A tyrosine stands out among the leucines and charged side chains on one helical face of the target, a bacteriocin immunity protein from Ligilactobacillus murinus. The binder modelled against this face is a nanobody, numbered sequentially along its chain. Every structure and outcome here is a computational prediction, and none comes from an assay.

Target sequence: MLTVKKDDVLLLLKSFKYSLEADGFSNSDLNFIDIASEKIKNNYTIRTEVNVVYQNFFTLNLIEKKSLSKETKELLYQLKKISNSGSIWTKINDLMTTNTWLGR

Starting binder: EVQLVESGGGVVQPGGSLRLSCAASGSISSSYIMAWYRQAPGKQRELVALITSGGISDSADSVKGRFTISRVNAKDTVYLQMNSLRPEDTALYYCYMLQFLRGGSASYWGQGTLVTVSS

That tyrosine is the target's Y18. Each candidate carries one mutation in the binder and is compared with the reference, the best design so far, which at first is the starting binder.

## Candidate 1: F100L

The binder's F100, in CDR3, packs against target L12 and Q78. What happens to affinity when F100L is introduced?

Prediction: Affinity falls. Leucine keeps Q78 but loses L12, and new contacts from the binder's L98 and L101 do not compensate. The larger ring probably bridges this patch better.

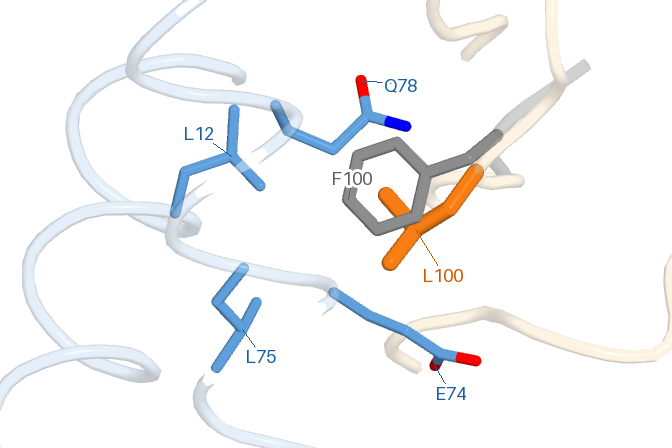
F100L with target L12, E74, L75 and Q78, showing the old side chain in gray, the new one in orange and the target's residues in blue. Throughout, dashed lines are the polar contacts of just the one model drawn; the text goes by what most predictions agree on, which may be fewer bonds.

## Candidate 2: G104E

The binder's G104, in CDR3, only grazes target L2 and K81. Should I expect G104E to leave binding intact, or change it?

Prediction: Change it, much for the worse. No reliable pose emerges. Glutamate may be hard to fit here, but glycine's faint contacts do not explain so large a loss.

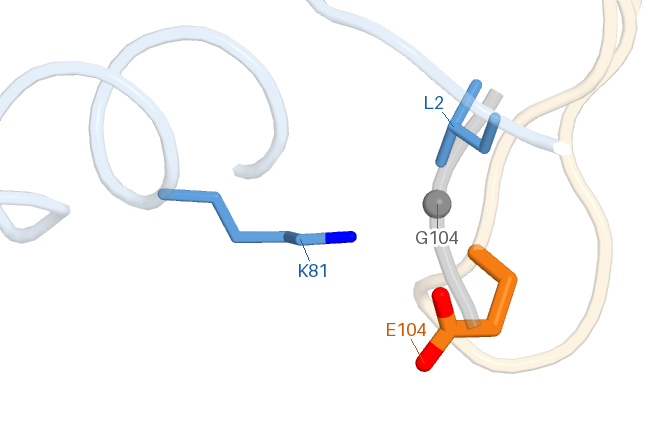
G104E with target L2 and K81.

## Candidate 3: I56T

In CDR2, the binder's I56 rests on target Y18, S19 and E71. True or false: I56T would cost some binding.

Prediction: True, binding is lost. Threonine keeps Y18 and hydrogen-bonds to E71, but no longer packs on S19 or E71. Nonpolar coverage seems worth more here than the added bond.

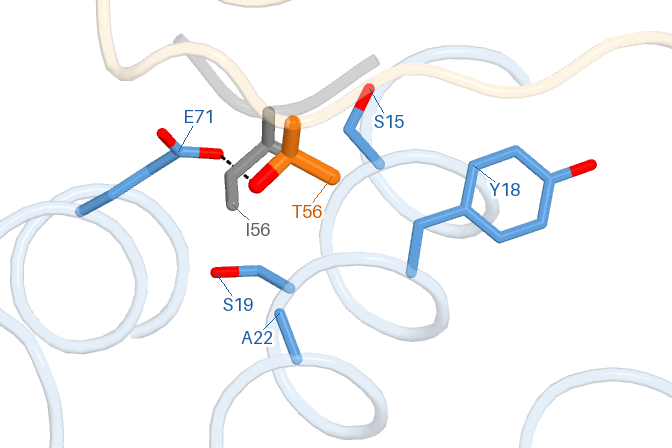
I56T with target S15, Y18, S19, A22 and E71.

## Candidate 4: I33F

The binder's I33, in CDR1, sits against target L11, L12 and S15. How does affinity respond to I33F?

Prediction: Affinity falls sharply, and the complex cannot be modelled with confidence. A rigid ring is probably too bulky for the space isoleucine fills.

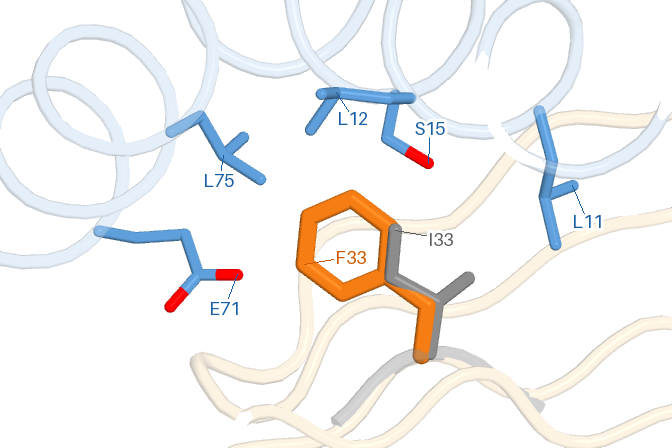
I33F, laid onto the reference's pose, with target L11, L12 and S15.

## Candidate 5: Y96G

At the base of CDR3, the binder's Y96 hydrogen-bonds to target D8 and packs on L11. Should I expect Y96G to preserve binding, or change it?

Prediction: Change it, greatly for the worse. The model finds no convincing arrangement. Without a side chain, glycine can supply neither the bond nor the packing, which likely explains the loss.

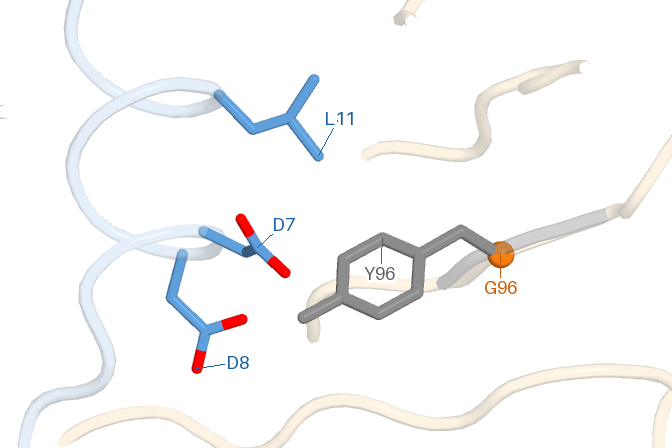
Y96G, laid onto the reference's pose, with target D7, D8 and L11.

## Candidate 6: T52N

The binder's T52, in CDR2, both packs on target E71 and hydrogen-bonds to it. True or false: T52N would weaken binding.

Prediction: True, much binding is lost, and no dependable pose remains. Asparagine can also donate hydrogen bonds, so threonine's compact shape and hydroxyl placement may be what matter.

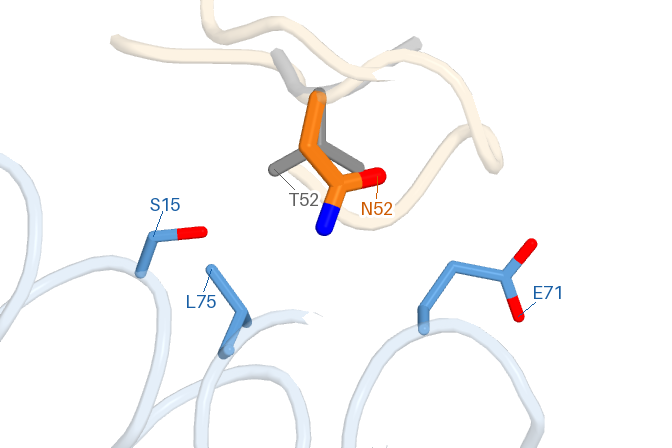
T52N with target S15, E71 and L75.

## Candidate 7: D58E

The binder's D58, in CDR2, lies against target Y18 and near the like-charged E21. What happens to affinity with D58E?

Prediction: Affinity rises. Glutamate still packs on Y18, but its charge is no longer close to E21, so the longer chain probably relieves repulsion. The reference now carries D58E.

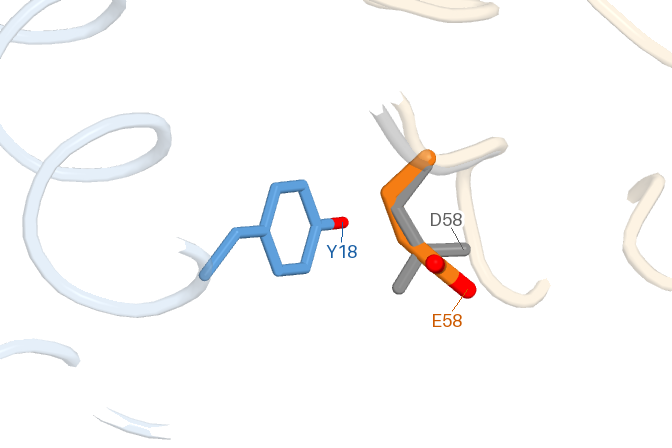
D58E with target Y18.

## Candidate 8: Y96K

The binder's Y96 offers a hydroxyl to target D8 and a ring to L11. Should I expect Y96K to leave binding intact, or change it?

Prediction: Change it, for the better. Lysine forms a salt bridge with D8, hydrogen-bonds to the backbone of target D7 and still packs on L11. Elsewhere, the binder's G54 gains a backbone hydrogen bond to target E71, while its S107 loses one to target K5. A positive tip on a long nonpolar stem appears to suit an acid beside a leucine. The reference becomes D58E/Y96K.

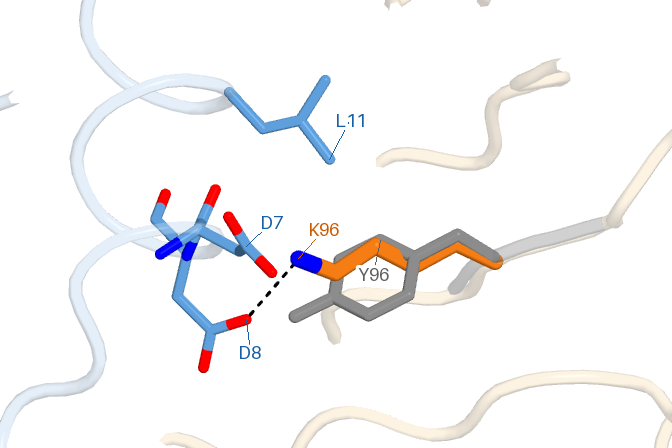
Y96K with target D7, D8 and L11.

## Candidate 9: L98I

The binder's L98, in CDR3, packs on target D8. True or false: L98I would cost some binding.

Prediction: True, the loss is large. Isoleucine touches both D8 and L11, and the binder's L47 and F100 gain packing, though its I33 loses target L12. These contacts hardly explain the drop; branching next to the backbone may fit poorly.

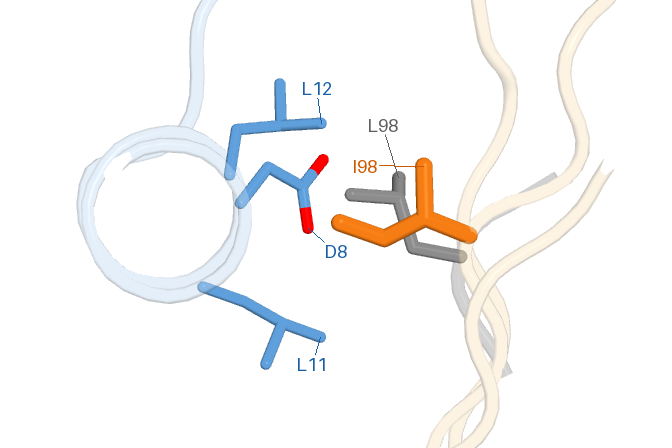
L98I with target D8, L11 and L12.

## Candidate 10: S107L

The binder's S107, in CDR3, hydrogen-bonds to target D8. What does S107L do to affinity?

Prediction: Affinity falls steeply, leaving no trustworthy pose. Leucine removes the hydroxyl and probably crowds a charged group with nonpolar bulk.

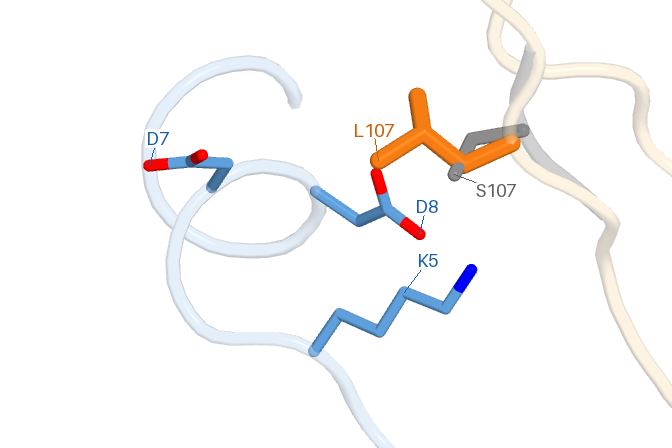
S107L, laid onto the reference's pose, with target K5, D7 and D8.

## Candidate 11: G104D

The binder's G104 still makes only faint contact with target L2 and K81. Should I expect G104D to preserve binding, or change it?

Prediction: Leave it about intact. Aspartate brushes the same residues, and the reference keeps glycine. Negative charge alone therefore seems an unlikely cause of the G104E result. Length may matter, although that candidate came from an earlier reference.

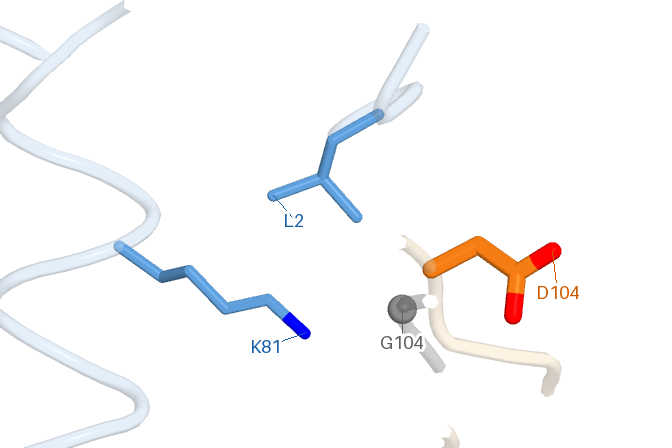
G104D with target L2 and K81.

## Candidate 12: S59T

The binder's S59, in CDR2, scarcely reaches target Y18. True or false: S59T would give up some binding.

Prediction: True, binding is lost. Threonine is just as peripheral. The binder's L47 gains packing on target L11, but its G54 loses the bond to target E71, so the effect may be an indirect shift of CDR2.

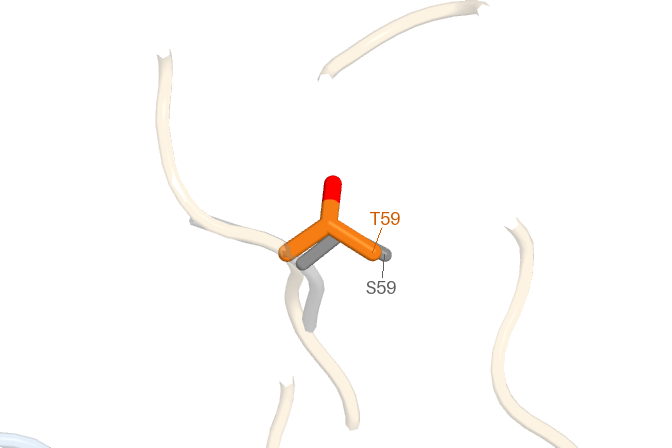
S59T, with no target residue close enough to be drawn.

## Candidate 13: F100Q

The binder's F100 spans target L12 and Q78. What happens to affinity when F100Q is introduced?

Prediction: Affinity falls a long way. Glutamine retains only Q78, and new packing by the binder's L47 and L98 does not make up the difference. Together with F100L, this suggests that both size and nonpolar character count.

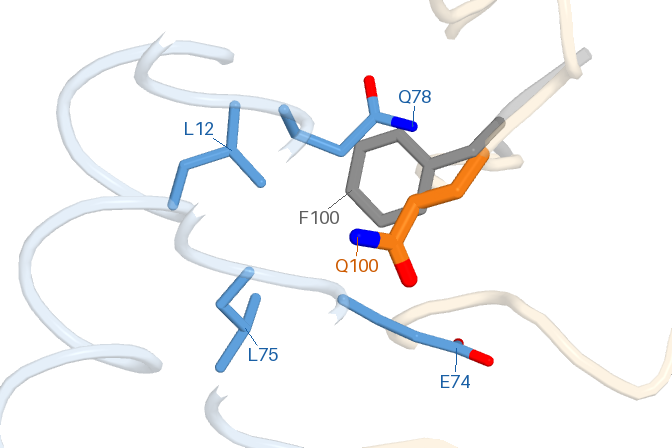
F100Q with target L12, E74, L75 and Q78.

## Candidate 14: L98T

The binder's L98 lies against target D8. Should I expect L98T to leave binding intact, or change it?

Prediction: Change it, for the worse. Threonine packs on D8 and adds a hydrogen bond to it, and the CDR3 backbone bonds to that of target T3, but the binder's K96 loses target L11. Threonine, like isoleucine, branches next to the backbone, which may be their shared drawback.

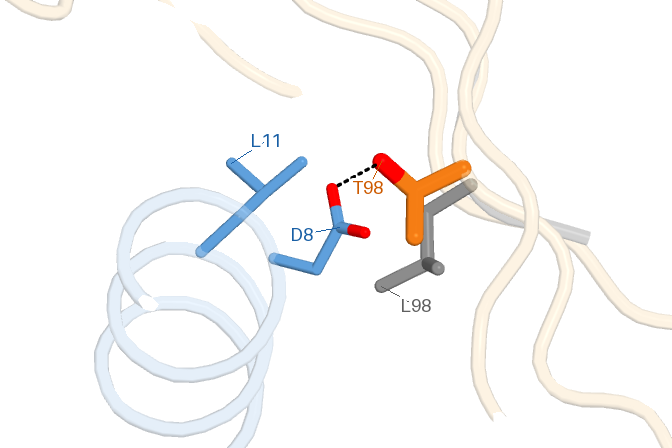
L98T with target D8 and L11.

## Candidate 15: L50A

In CDR2, the binder's L50 nestles among target L11, K14, S15 and Y18. True or false: L50A would cost some binding.

Prediction: True, and the cost is heavy. Alanine only skims L11, S15 and Y18, and the binder's G54 loses its bond to target E71. The small side chain probably leaves a gap in the interface.

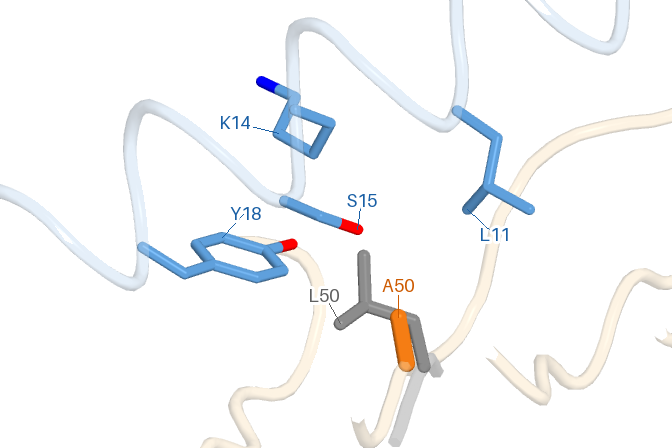
L50A with target L11, K14, S15 and Y18.

## Candidate 16: L50F

The binder's L50 covers the target's helix at L11, K14, S15 and Y18. How does affinity respond to L50F?

Prediction: Affinity falls sharply. Phenylalanine reaches the same residues, but despite some new packing nearby, the binder's I33 loses target L12 and its G54 loses the bond to target E71. The ring may push its neighbors out of place. With L50A, this points to a site sized for leucine.

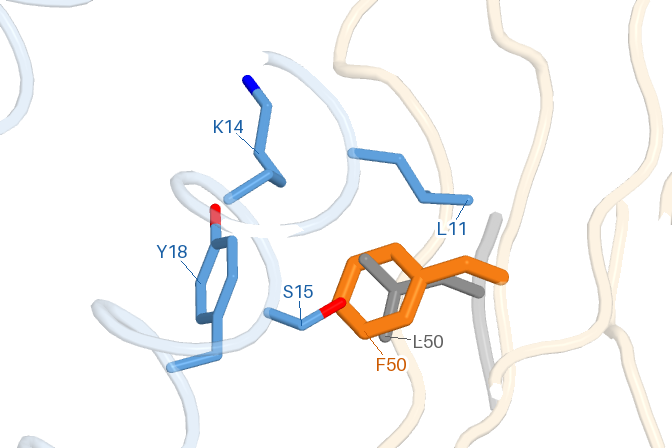
L50F with target L11, K14, S15 and Y18.

## Candidate 17: S105R

The binder's S105, in CDR3, lightly brushes target L2. Should I expect S105R to preserve binding, or change it?

Prediction: Change it, for the worse. Arginine hydrogen-bonds to target Q78 and packs on I82, and the binder's F100 gains target E74 and L75. However, the new positive charge lies near target K81, and repulsion may outweigh those gains.

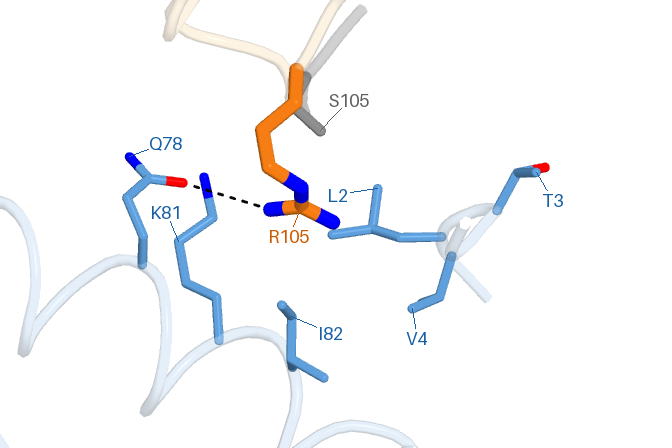
S105R with target L2, Q78, K81 and I82.

## Candidate 18: S105L

The binder's S105 has only its glancing contact with target L2. True or false: S105L would cost some binding.

Prediction: False; it gains binding. Leucine lightly touches target D8, L12, Q78 and I82, and the binder's F100 extends onto target E74 and L75. Arginine brings the same F100 contacts, so the advantage may lie in adding nonpolar surface without a charge near K81. S105L joins the reference.

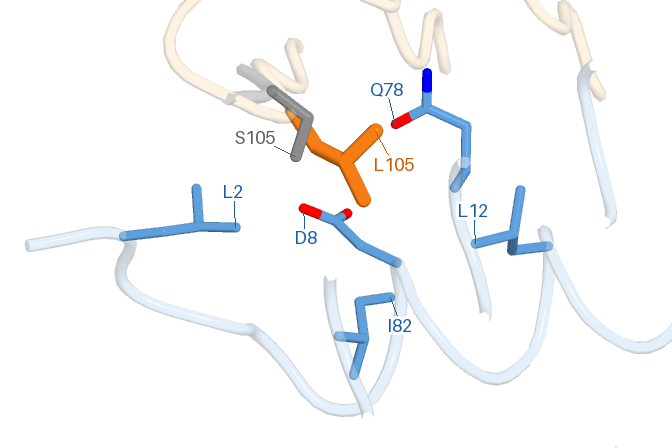
S105L with target L2, D8, L12, Q78 and I82.

## What the predictions favor

The best design overall is D58E/Y96K/S105L. It is predicted to bind far better than the starting binder, and its interface is modelled with confidence.

Final binder: EVQLVESGGGVVQPGGSLRLSCAASGSISSSYIMAWYRQAPGKQRELVALITSGGISESADSVKGRFTISRVNAKDTVYLQMNSLRPEDTALYYCKMLQFLRGGLASYWGQGTLVTVSS

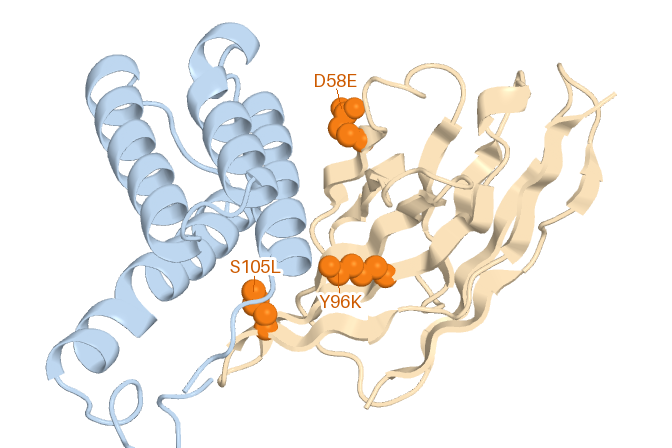
The final complex, with the target in pale blue, the binder in pale orange and the side chains that differ from the start as orange spheres.

The predictions favor closely fitted nonpolar side chains over the target's L11, L12 and Y18: isoleucine at binder positions 33 and 56, leucine at 50 and 98, and phenylalanine at 100. At the edge, near target I82, they favor leucine at binder position 105.

The target's acids call for well-placed partners. D8 is best served by the binder's K96 and small, polar S107, and E71 by its T52. Glutamate at binder position 58 keeps contact with target Y18 while staying clear of E21.

The predictions argue against rings at binder positions 33 and 50, smaller side chains at 50, 56 and 100, glycine at 96, and nonpolar bulk at 107. They also disfavor branching next to the backbone at 59 and 98, glutamate at 104, and like charges near target E21 or K81. On this surface, an extra hydrogen bond does not appear to repay lost packing or added repulsion.